Q: The target is a DnaJ domain-containing protein from Epsilonproteobacteria: MSKNYEAIQKALEILGLPTHVSWYDIKSRYRYLASKKHPDTGGDDEEMAQINAAYELLKKYVENFRFSFSEEEVDKQFPQDFHTKRFRF

The starting nanobody, numbered sequentially along its chain: EVQLVESGGGLVQPGGSLRLSCAASGRTSGITITGWFRQAPGKGRELVASIRSSDDETYYPDSVEGRFTISRDNAKRMVYLQMNSLRAEDTAVYYCAAVVKYPDGSRYTYWGQGTQVTVSS

A model of the two together, with the target as the first chain:
């Protein structure tokens, strides 16, 4: 098991997320946890630091991801009728 | 190892309800997070609900929030997905998955085989 893989899995667990999540899911979880676990509301500084570190690692993963924009990937992302109704070029 | 078996899939009309069940066996004490996922033909697999074992904290993406509810019965080693107000776009194979943490700190995801949900008039 690679150390990078283990670090990512731990980060997901800290945010309470499994696999196959979107960047939106990661941001939503982080915002929720940051507000609930804030030290000013009785949260633990060490726990909040772990949440921040987990979020930053996942953010780095997402920001460095290289999209192929292949037809297959694009079709998986969008419903078939999406482009005719939402984008006009 | 953990084995997961989904059940409860079927054909349902728009606006209807369906309850999916996920039975876990094996090393279930190591499960940290259980989730329900779905995959429509030609689309990527996506999370629709998750529950953390330590505190039962749940998460739902916007597409299903308010319509789907994940719950757990620890005594029966069951996790459920209640699906209400079903729509055609909810048609997919639904998978249960669990993340299992081992004593050495490694984490693995185990998947069920899936159950088909079809929303059609």

A: Every structure and binding effect discussed here is predicted by computation rather than measured.

Q: How does T58R in the binder's CDR2 affect the favourability of binding?

A: It is predicted to be about the same, so T58 stays. Threonine and arginine both merely graze target R29. Elsewhere, binder S106 gains a contact with target M1, without evident benefit.

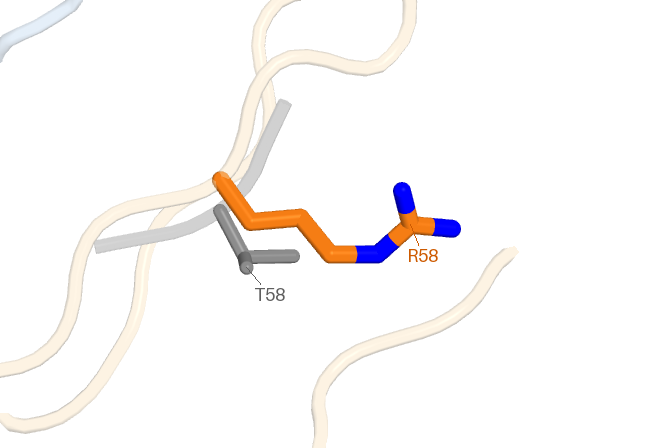
Binder mutation T58R, with the old side chain gray and the new one orange; target residues, blue in close-ups, are too distant to appear here. The close-ups each come from a single predicted structure, whose polar contacts are dashed; the text counts only contacts that most of the models share.

Q: Imagine a mutant differing only by Y108N in CDR3. How does its affinity compare?

A: Its predicted affinity is far lower, and Y108 stays. The tyrosine rests against target M1, whereas the mutant cannot be placed reliably on the target. A small, polar asparagine is probably a poor substitute for an aromatic ring beside methionine.

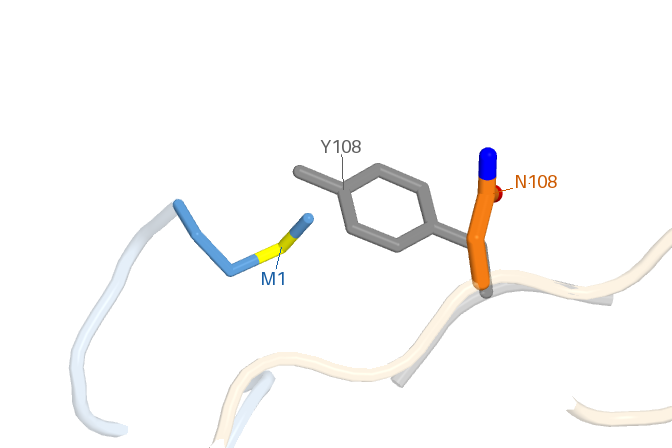
Y108N beside target M1, overlaid on the earlier design's pose.

Q: Is E57L in CDR2 affinity-enhancing, affinity-reducing or neutral?

A: It is predicted to enhance affinity and becomes the best design so far. Glutamate forms a salt bridge with target R29 and a hydrogen bond with target Y32. Leucine trades these for light contact with target L15, G16, R29, Y32 and L33.

The gain may come from a nonpolar side chain suiting this partly hydrophobic patch, or from neighbours settling differently. Binder I33 now touches target E13, binder R52 hydrogen-bonds to that residue's backbone, and the backbone of binder T58 bonds to target R29. R52 also no longer sits near the like charge of R29.

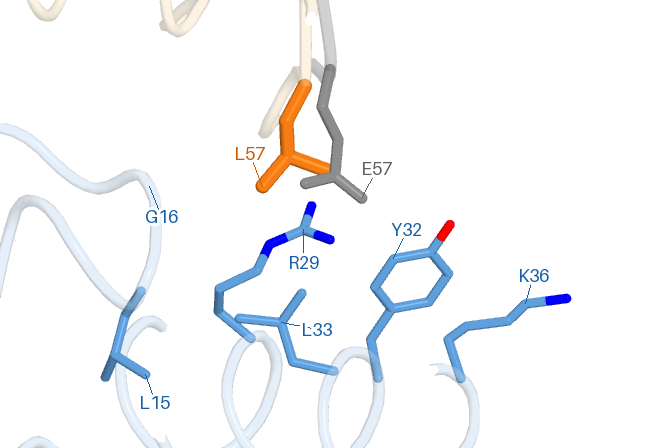
E57L among target L15, G16, R29, Y32, L33 and K36.

Q: Does adding V99I in CDR3 make binding tighter or looser?

A: Tighter, by prediction, so it is carried forward with E57L. Valine makes no consistent target contact, but isoleucine, one carbon larger, reaches target P18. That plausibly fills out the packing around a proline already touched by binder I33, F37, L47 and S50. Binder L57 also settles against target R29.

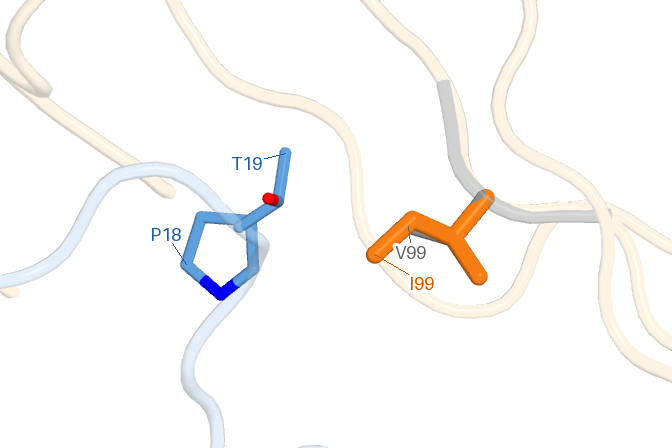
V99I beside target P18 and T19.

Q: What do you anticipate from L57R?

A: A large predicted decline, so L57 stays. Leucine lies against target R29, and with arginine no dependable complex emerges. Placing one positive charge beside another is a likely cause.

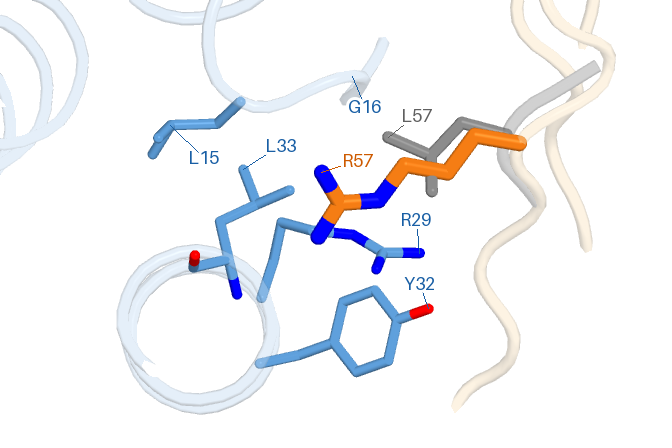
L57R on the earlier design's pose, near target L15, G16, R29, Y32 and L33.

Q: Do L57Y, T58Q and S106Y together make the binder stick better?

A: No, predicted binding is far worse, and none is kept. Binder Y57 hydrogen-bonds to target R29 and lies against it and Y32. In CDR3, Y106 touches target Y5 as well as the M1 that serine contacts. However, binder position 58 loses its backbone bond to target R29, binder I33 leaves target E13, and binder Y108 leaves target M1. The larger side chains may disturb more than they add, though no single mutation can be blamed.

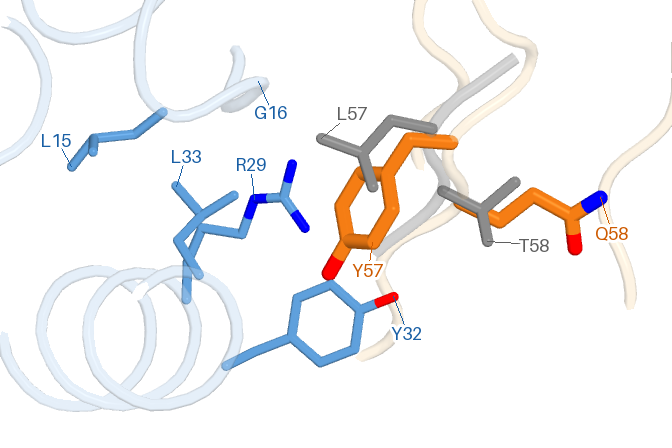
L57Y and T58Q with target L15, G16, R29, Y32 and L33.

Q: How do L57S, P103S and R107Y affect the favourability of binding?

A: It falls sharply in the prediction, and all three are dropped. Beforehand, binder L57 contacts target R29, while in CDR3 P103 has no stable contact and R107 lies along target Q9 and K10, forming a salt bridge with E13. The mutant has no trustworthy bound arrangement, so the effects cannot be separated.

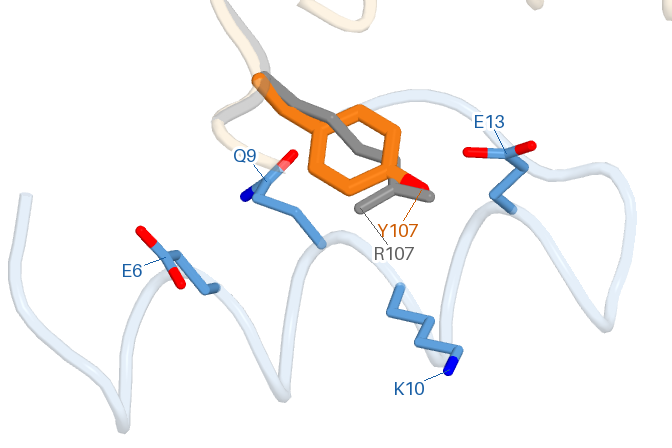
R107Y on the earlier design's pose, beside target E6, Q9, K10 and E13.

Q: Imagine the best design so far with R52Y, Y59H and Y108K. How does its affinity compare?

A: It is expected to be far lower, so the set is discarded. In CDR2, R52 bonds to the backbone of target E13 and I14, while Y59 lies against target L17, D25 and R29 and hydrogen-bonds to D25. Binder Y108 contacts target M1. All these interactions are put at risk together, and the mutant's placement is uncertain.

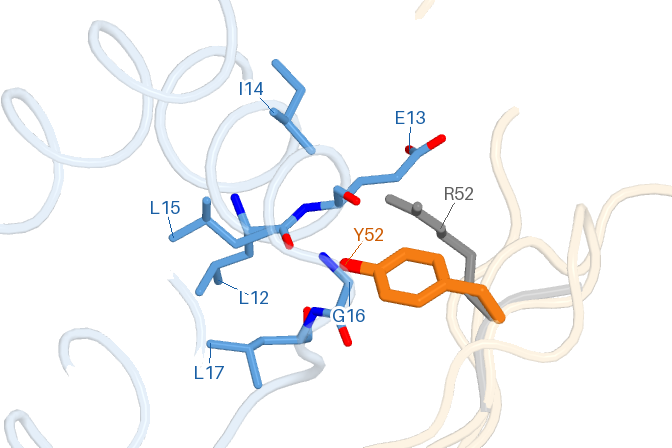
R52Y on the earlier design's pose, along target L12 through L17.

Q: How would you classify K101R in CDR3?

A: As neutral in the prediction, so K101 stays. Lysine has no lasting contact here, while arginine forms a salt bridge with target E13. That glutamate already pairs with binder R107, so another positive partner may add little.

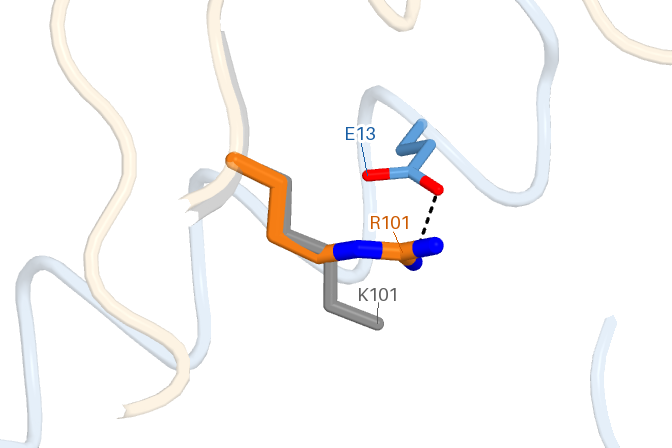
K101R beside target E13.

Q: Does the mutant with Y59F, R107L and Y108E bind more tightly or more loosely?

A: Much more loosely, by prediction, so none of the three is retained. The mutations remove the hydroxyl facing target D25, the charge paired with target E13 and the ring against target M1. No reliable complex is available to show which loss matters most.

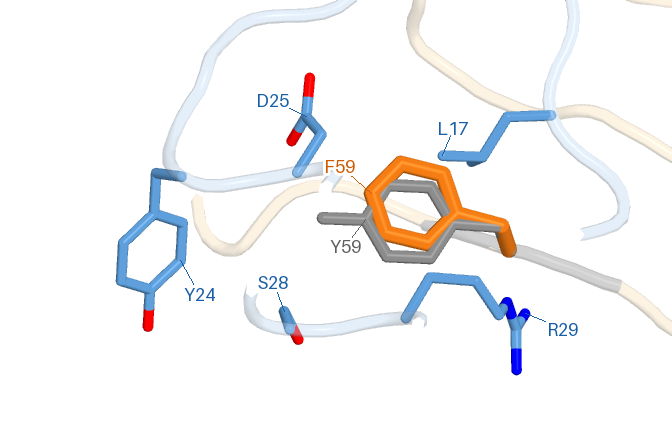
Y59F on the earlier design's pose, among target L17, Y24, D25, S28 and R29.

Q: What outcome do you anticipate for Y59S alone?

A: A steep decline in predicted binding, so Y59 stays. The mutant finds no convincing position on the target. Serine has a hydroxyl, but is probably too short to reach target D25 or replace the ring's packing against target L17 and R29.

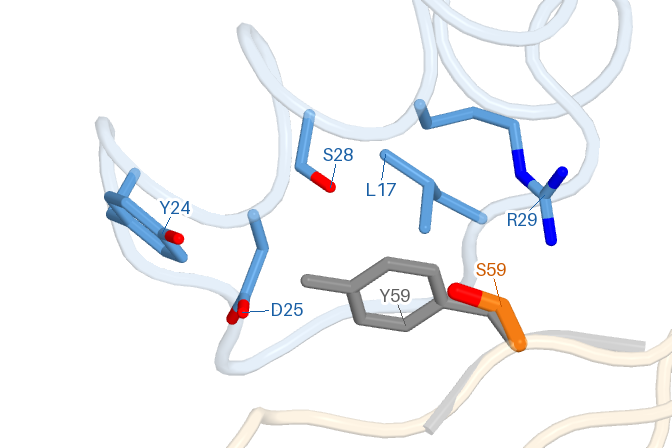
Y59S on the earlier design's pose, among target L17, Y24, D25, S28 and R29.

Q: Does K101H make the binder stick better?

A: No, predicted binding stays roughly where it is, and the mutation is not adopted. Histidine just brushes target E13, where lysine has no consistent contact, and binder I33 loses its contact with that glutamate. With lysine, arginine and histidine faring alike, position 101 seems to contribute little in this design.

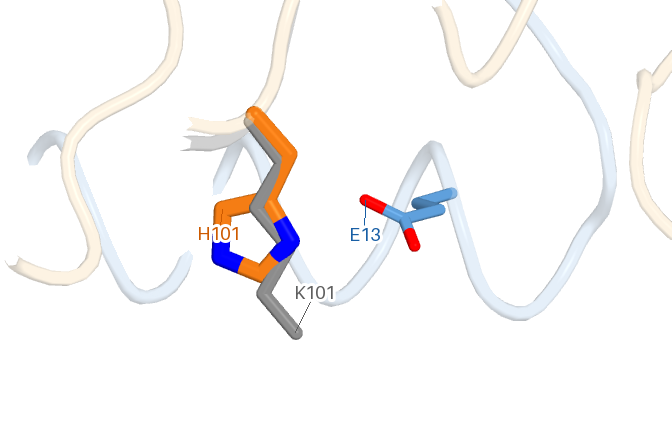
K101H beside target E13.

Q: How do T32V, S106G and R107Y affect the favourability of binding?

A: It goes up in the prediction, and all three join the best design so far. In CDR1, V32 touches target E13 as threonine does. Binder G106 only skims target M1 and E6, where serine rests against M1. Binder Y107 lies along target Q9, K10 and E13, replacing arginine's salt bridge to E13 with a hydrogen bond. Binder K101 now supplies a salt bridge to E13, while binder I33 loses contact with it.

A ring covering the helix while lysine pairs with the charge may explain the gain, but no mutation is isolated. R107Y also appears in the poorly rated mutant with L57S and P103S, so the accompanying mutations matter.

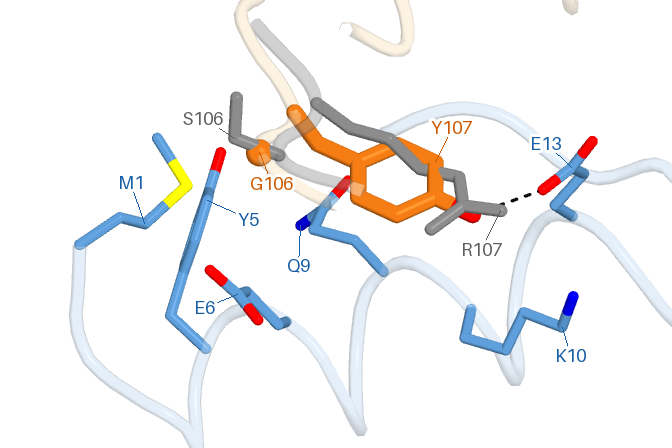
R107Y and S106G with target M1, Y5, E6, Q9, K10 and E13.

Q: Imagine adding S50Y, L57I and G106E. How does affinity compare?

A: Predicted affinity is far lower, with no well-defined complex, and the set is dropped. In CDR2, S50 sits against target P18, where tyrosine may be too bulky. Isoleucine changes the shape facing target R29, and glutamate at binder position 106 could repel target E6. Any of these might contribute.

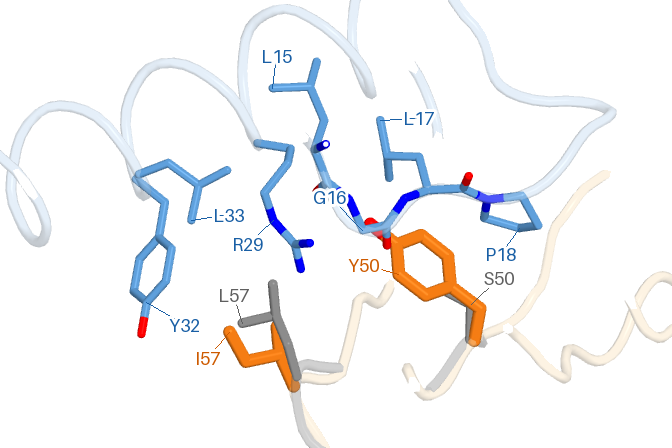
L57I and S50Y on the earlier design's pose, near target residues including P18, R29 and Y32.

Q: How would you classify Y107F?

A: As strongly affinity-reducing in the prediction, so Y107 stays. Phenylalanine keeps the ring that lies along target Q9, K10 and E13, yet the mutant cannot be positioned with confidence. Only the hydroxyl is removed, suggesting that its hydrogen bond to target E13 is important.

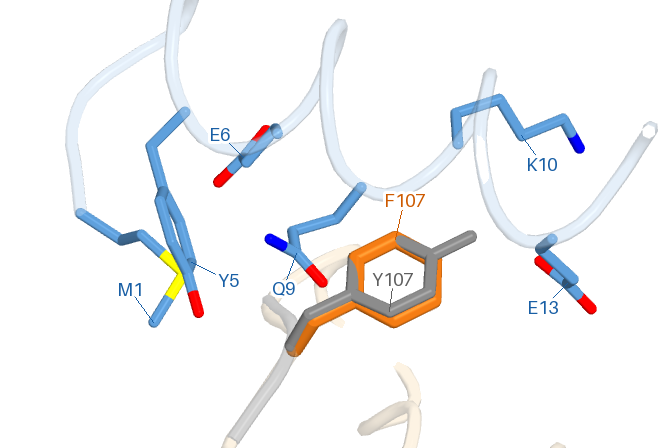
Y107F on the earlier design's pose, beside target M1, Y5, E6, Q9, K10 and E13.

Q: Does the Y59V mutant bind more tightly or more loosely?

A: Far more loosely, as modelled, so Y59 stays. The bound arrangement is unresolved. Valine is hydrophobic, but its side chain cannot hydrogen-bond to target D25 and probably cannot span target L17 and R29 as tyrosine does.

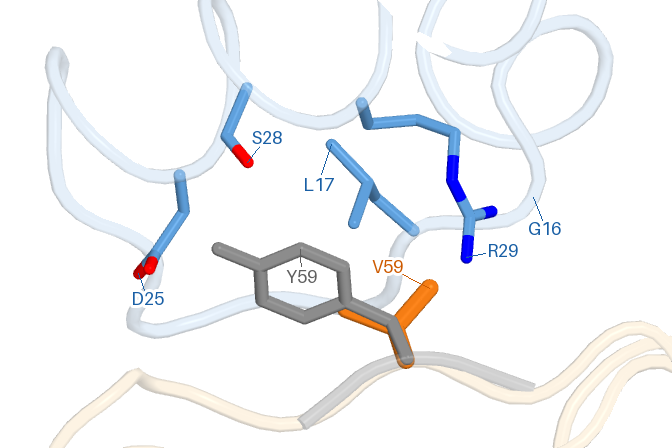
Y59V on the earlier design's pose, among target G16, L17, D25, S28 and R29.

Q: What do you anticipate from I33M, Y59F and G106S?

A: A predicted decline, so none is kept. In CDR1, M33 preserves isoleucine's contacts with target G16, L17 and P18, and binder S106 restores packing against target M1. Binder F59 still lies against target L17, D25 and R29 but lacks the hydrogen bond to D25. That loss is a plausible cause, though the other mutations may contribute.

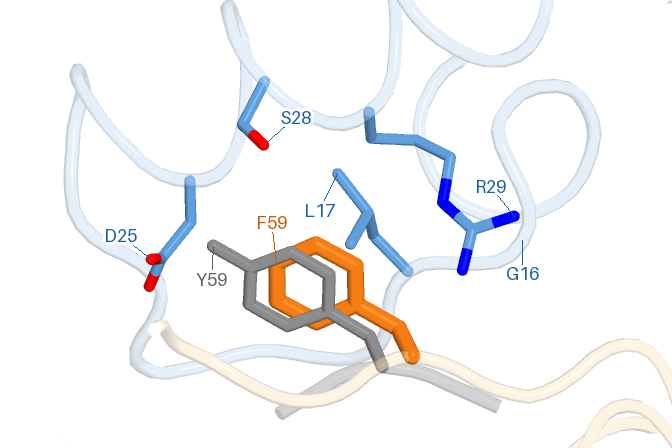
Y59F among target G16, L17, D25, S28 and R29.

Q: Do Y59W, Y107L and Y108N make the binder stick better?

A: No, computed binding is far worse, and the tyrosines stay. Binder Y59 and Y107 hydrogen-bond to target D25 and E13 respectively, and binder Y108 touches target M1. Without them no credible complex is found. Y108N is damaging alone in the starting design, but its share here is unknown.

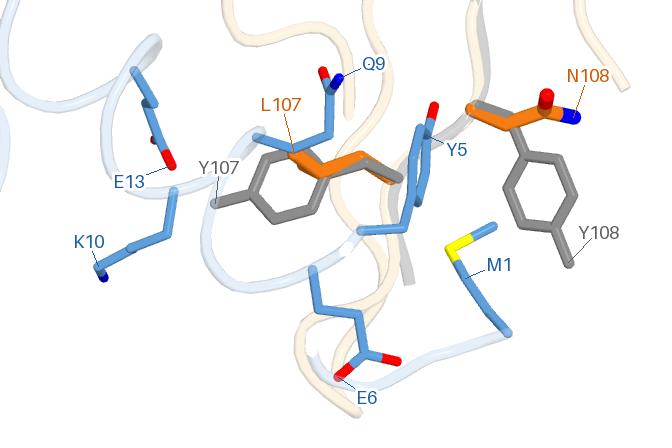
Y107L and Y108N on the earlier design's pose, near target M1, Y5, E6, Q9, K10 and E13.

Q: Which design is best overall?

A: The one carrying T32V, E57L, V99I, S106G and R107Y, with a confidently modelled interface and far better predicted binding than the start: EVQLVESGGGLVQPGGSLRLSCAASGRTSGIVITGWFRQAPGKGRELVASIRSSDDLTYYPDSVEGRFTISRDNAKRMVYLQMNSLRAEDTAVYYCAAIVKYPDGGYYTYWGQGTQVTVSS

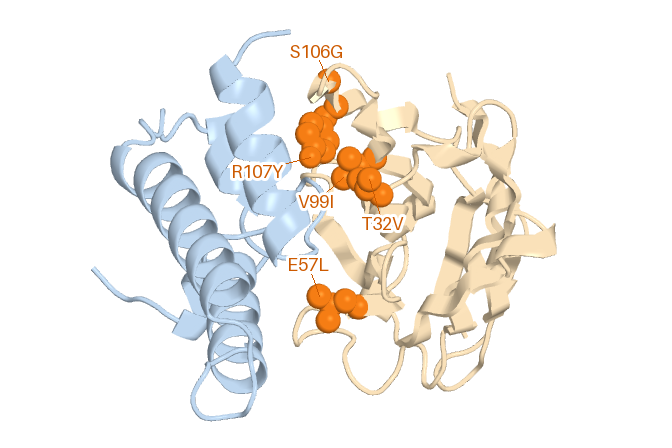
The whole final complex, with the target pale blue, the binder pale orange and side chains that differ from the start as orange spheres.

Q: What does this target want from a binder?

A: The predictions favour tyrosines at binder positions 59 and 107, combining ring packing with hydrogen bonds to target D25 and E13, and another at 108 against target M1. They favour leucine at binder position 57 beside target R29, and isoleucine at 99 to reach target P18. Binder I33, S50 and R52, with framework F37, R45, L47 and W111, also line the target loop from G16 to V21, though their individual contributions are untested.

The predictions argue against a positive charge at binder position 57, small side chains at 59, removing the hydroxyl of Y107 and replacing the ring at 108 with asparagine. An extra salt bridge alone brings no predicted gain; well-fitted packing that preserves the tyrosine hydrogen bonds appears to matter more.